# Pairing with a strand and covering a helical face

The HTH domain-containing protein from Paenibacillus posed two chemical problems at one site. Its N-terminal strand offered backbone groups for hydrogen bonding, while the neighboring helices presented nonpolar side chains bordered by charged ones. A binder had to complement both surfaces.

Target sequence: MDSIKKIVIPNNDEDEFGRMFEIVTNKYHISTQSLGLITGIDEELINKQEYGHDLTTLKQLLVMLSTGMEQVGEDERVRGILEVLNQVFNITCQTIALYSKVDENDVEQMLNGNYDQISFENRYRIATTSIFLHYLFNKTSLR

Starting minibinder, 63 residues: DYYTEIHLYFLPDNRVYVIVYDSKGRELAEFVIHANKEIQKPILKATDKEALRFVFGLILGSQ

Binder strand 1 paired with the target strand from K5 to N11. Strand 3 lay against target Q60, V63 and M64, helix 1 reached target K5 and E83, and helix 2 ran from target I7 across the helical face.

Every structure and binding outcome here came from computation, not measurement. Each mutant carried one edit to the parent sequence, meaning the best design up to that point, and only improvements were carried forward.

## Around the target's helices

The P42→K mutant was predicted to bind more tightly and became the parent sequence. P42, in binder helix 1, had no steady target contact, and lysine landed near the like charge of target R79, so contacts did not explain the gain. Removing proline may have steadied the helix.

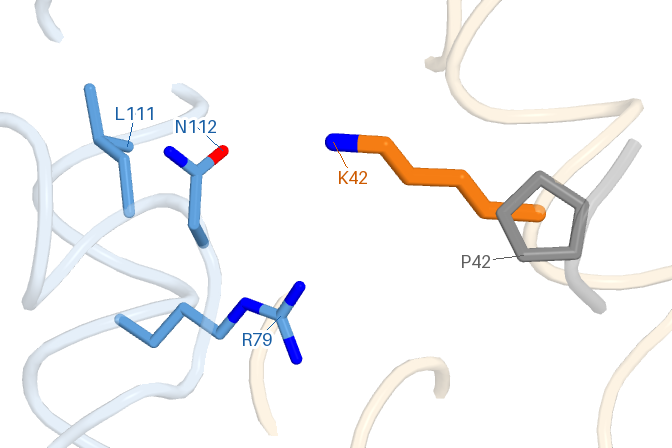
P42→K near target R79, L111 and N112, with the old side chain gray, the new one orange and target residues blue. Here and below, any dashes link polar atoms that lie close in one sampled model; the text goes by what most predictions agree on, which may be fewer bonds.

Relative to the parent sequence, F31→Y left the predicted association about the same. Either ring in strand 3 rested on target Q60, V63 and M64. The tyrosine added a hydrogen bond to the Q60 backbone, perhaps only repaying the cost of taking its hydroxyl out of water.

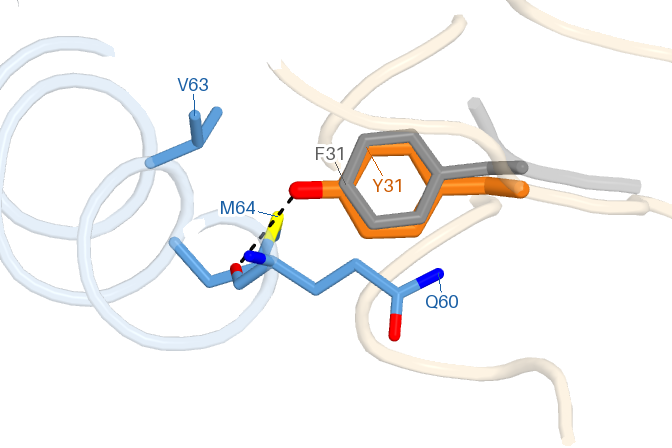
F31→Y beside target Q60, V63 and M64.

With L60→F, the modelled complex stayed about as strong as before. Leucine in helix 2 touched target R77, and phenylalanine also reached M64, G68, M69 and V72. The wider footprint brought no evident benefit.

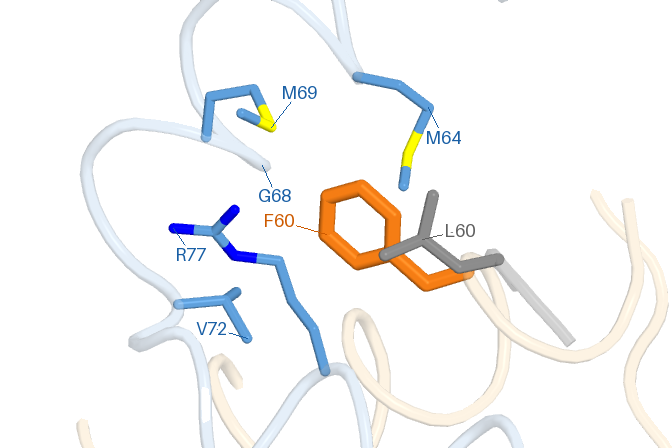
L60→F among target M64, G68, M69, V72 and R77.

## The strand pairing and the ends of helix 2

For the D48→M mutant, predicted affinity held steady. At the start of helix 2, methionine kept contact with target I7 but gave up aspartate's hydrogen bond to the V8 backbone. New packing of binder L52 against target I7 may have compensated.

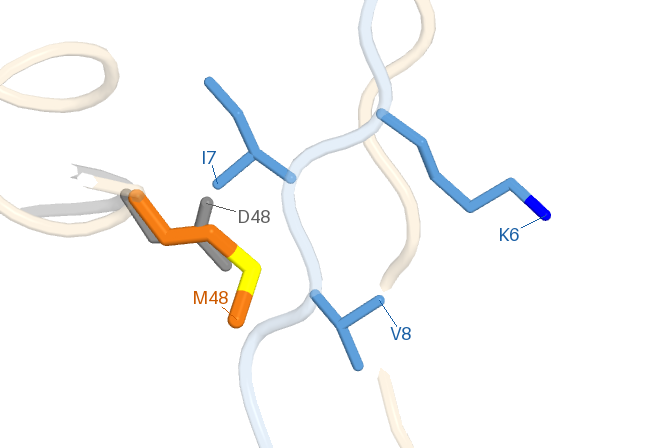
D48→M beside target K6, I7 and V8.

The H7→W mutant was expected to bind much as the parent sequence did. This strand 1 position exchanged target S3 for I4 while staying against K6, and binder F10 gained a backbone hydrogen bond with target D2.

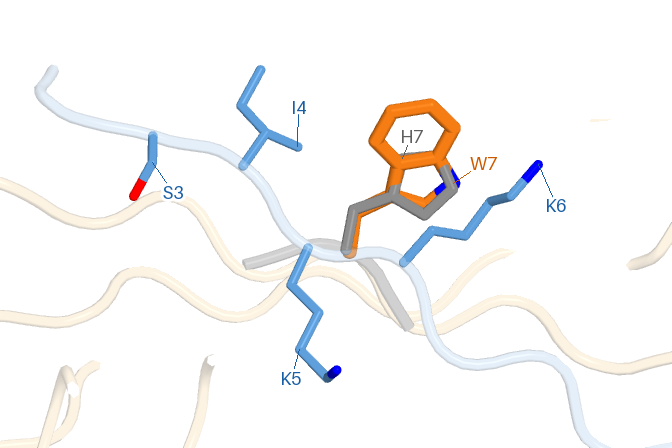
H7→W along target S3, I4, K5 and K6.

With G61→F, the binder was predicted to hold the target more loosely. The backbone hydrogen bond to target H134 survived, and the ring met R77, I81, V84 and H134. However, binder D48 lost its bond to target V8, suggesting that bulk at one end of helix 2 disturbed the other.

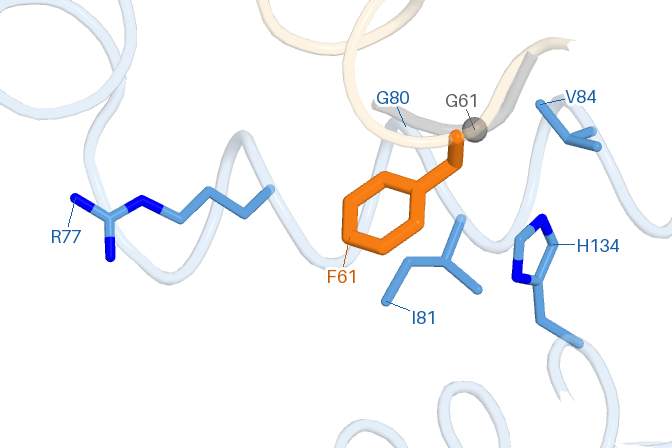
G61→F near target R77, G80, I81, V84 and H134.

Relative to the parent sequence, F10→K strengthened the predicted association and was kept. Lysine preserved strand 1's contact with target I4 and paired its backbone with D2. Binder V16 and Q40 also closed on target I4, and binder L28 met M20, although binder L8 lost its packing against K5. The D2 bond had appeared with H7→W without benefit, so the packing around I4, or a positive charge near acidic D2, seemed likelier causes.

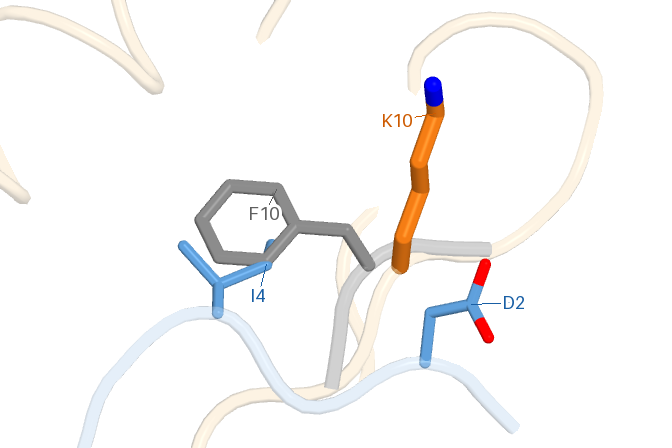
F10→K beside target D2 and I4.

## Side chains on the sheet and helix 2

Owing to A29→L, the modelled complex weakened sharply. Alanine in strand 3 sat against target Q60 and V63, and leucine additionally reached F17 and K59. Meanwhile binder Y2, D22 and L28 lost contact with target D13, E16 and M20, respectively. The larger side chain probably wedged the surfaces apart.

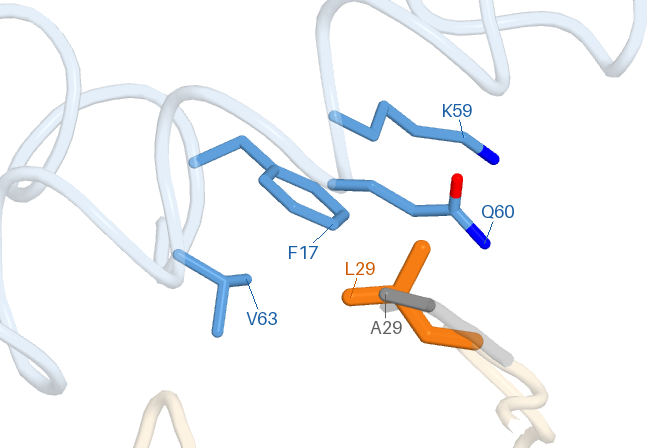
A29→L among target F17, K59, Q60 and V63.

For the T4→I mutant, computed affinity was essentially unchanged. Isoleucine replaced threonine's hydrogen bonds to target N11 and E16 with packing against E16. Strand 1 kept its backbone pairing with target I9, which apparently mattered more than the hydroxyl.

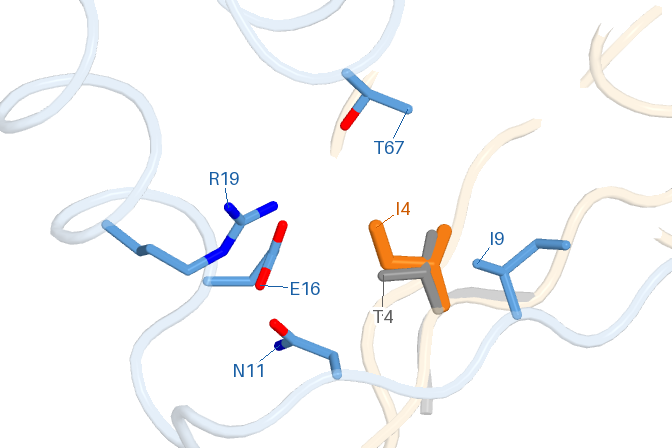
T4→I near target I9, N11, E16, R19 and T67.

The A51→Y mutant was expected to bind far less avidly than the parent sequence. Alanine in helix 2 nestled against target K5 and I7, whereas tyrosine found no lasting contact. The strand region rearranged, gaining some contacts but losing those of binder K10 with target D2 and binder Q40 with target I4. The ring presumably did not fit the methyl group's space.

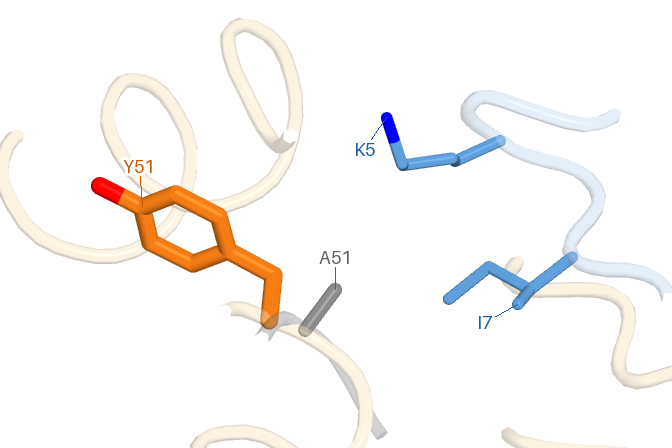
A51→Y beside target K5 and I7.

## The binder's helices and their connecting loop

The L44→K mutant was predicted to bind more tightly and became the parent sequence. Both residues made the same backbone hydrogen bond from helix 1 to target K5, leaving the gain unexplained by contacts. Lysine may simply have suited a position open to water.

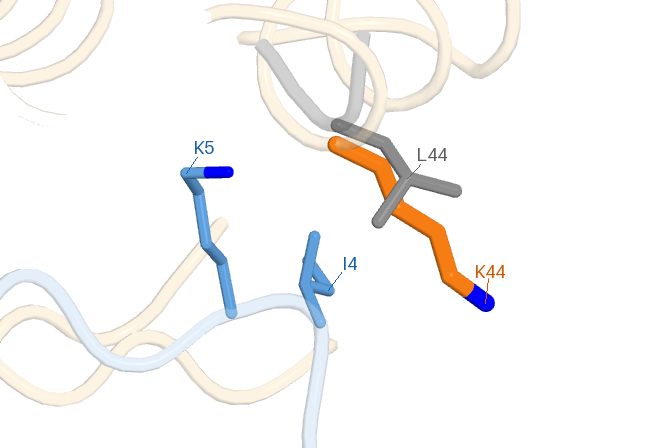
L44→K beside target I4 and K5.

Relative to the parent sequence, G57→A did not appreciably alter the predicted association. Both residues in helix 2 only grazed target V72, E76 and G80. Elsewhere, hydrogen bonds formed to target E14 and Q71 while some packing against V72 and I81 disappeared, possibly an even trade.

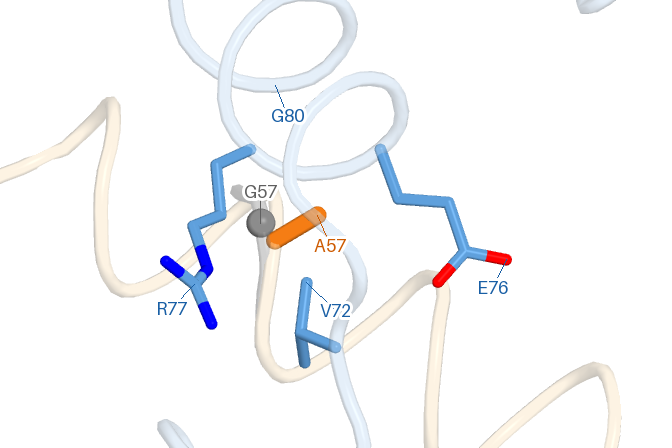
G57→A near target V72, E76, R77 and G80.

Owing to A46→K, the modelled complex strengthened, and the edit was retained. This loop residue kept its backbone hydrogen bond to target K5 and gained a hydrogen bond to Q87. Lysine's reach plausibly tied the target's strand and helical face together, although contacts also shifted along the binder's sheet.

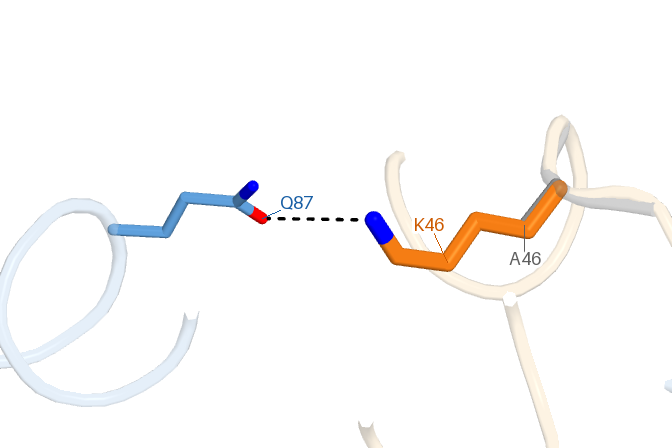
A46→K near target Q87, with the old binder laid onto the new pose.

For the K42→R mutant, predicted affinity held level. Lysine only brushed target Q87, while arginine settled against it. Their equivalence fitted the idea that the earlier gain here came from removing proline, though both also supplied a positive charge.

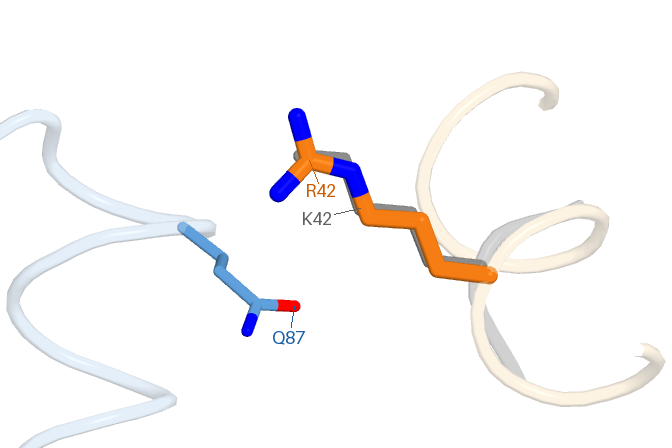
K42→R beside target Q87.

The T47→N mutant was expected to bind about as well as the parent sequence. Either loop residue made only glancing contact with target K5. Binder D48 lost its salt bridge to that lysine at no apparent cost.

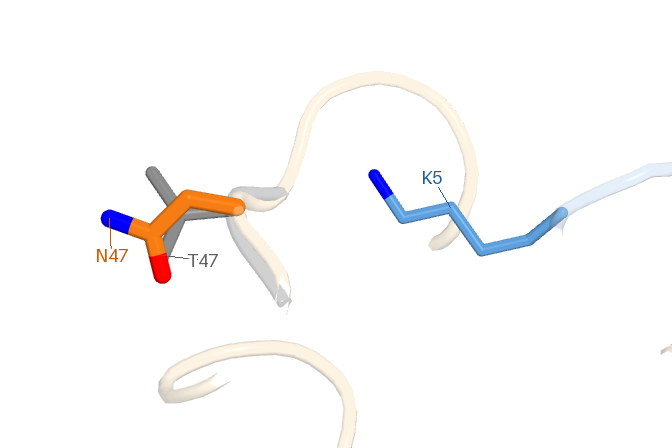
T47→N beside target K5.

With I39→V, the binder was predicted to hold the target much as before. The shorter side chain in helix 1 let go of target Q87 but still touched V88, which was apparently sufficient.

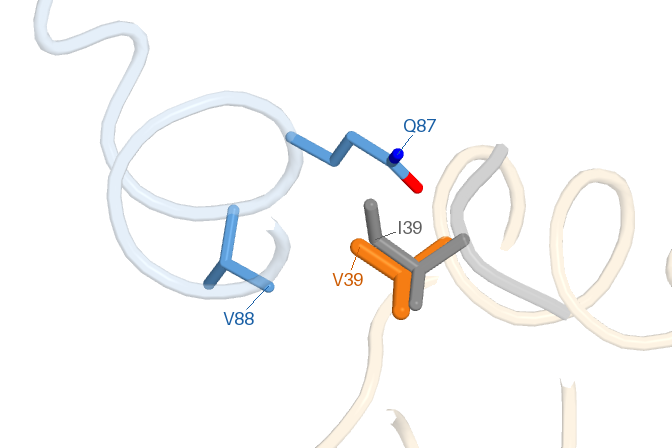
I39→V beside target Q87 and V88.

Relative to the parent sequence, L58→F weakened the predicted association. Leucine in helix 2 lay against target V84, but phenylalanine met V88 instead. The rigid ring probably could not occupy the branched side chain's seat.

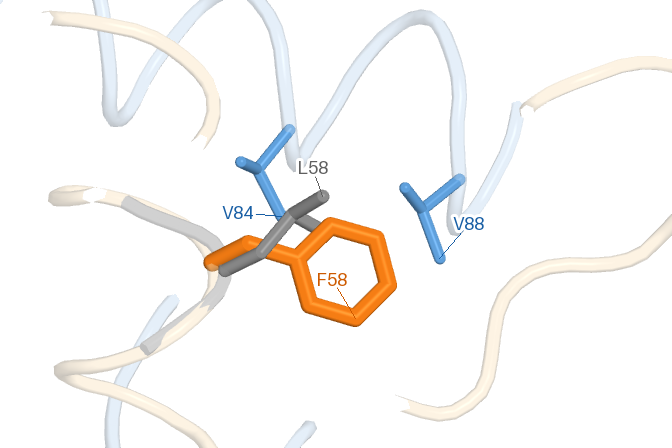
L58→F beside target V84 and V88.

## The assembled interface

The best design combined F10→K, P42→K, L44→K and A46→K, and its predicted binding was far stronger than that of the start.

Final sequence: DYYTEIHLYKLPDNRVYVIVYDSKGRELAEFVIHANKEIQKKIKKKTDKEALRFVFGLILGSQ

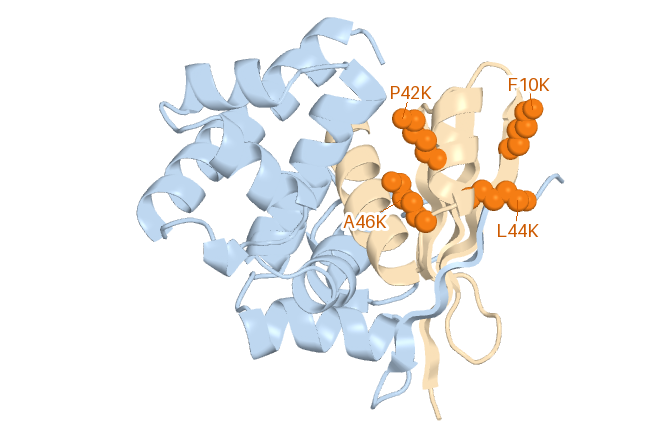
The final complex, with the target pale blue, the binder pale orange and side chains that differ from the start as orange spheres.

The predictions favored a binder whose first strand paired with the target from D2 to N11, through the backbones of binder positions 2, 4, 6, 8 and 10. Nonpolar binder residues L28, F31, L52, F56, I59 and L60 covered the surface around target M20, M64 and V72, while binder K24, R26 and R53 formed salt bridges with the target's glutamates.

On the binder, the models preferred alanine at the close-fitting positions 29 and 51, leucine over phenylalanine at 58, and glycine over phenylalanine at 61. They favored lysine at 10, 44 and 46, and lysine or arginine over proline at 42. The main thing to avoid was extra bulk where the surfaces already met: larger nonpolar side chains often touched more of the target without improving predicted binding.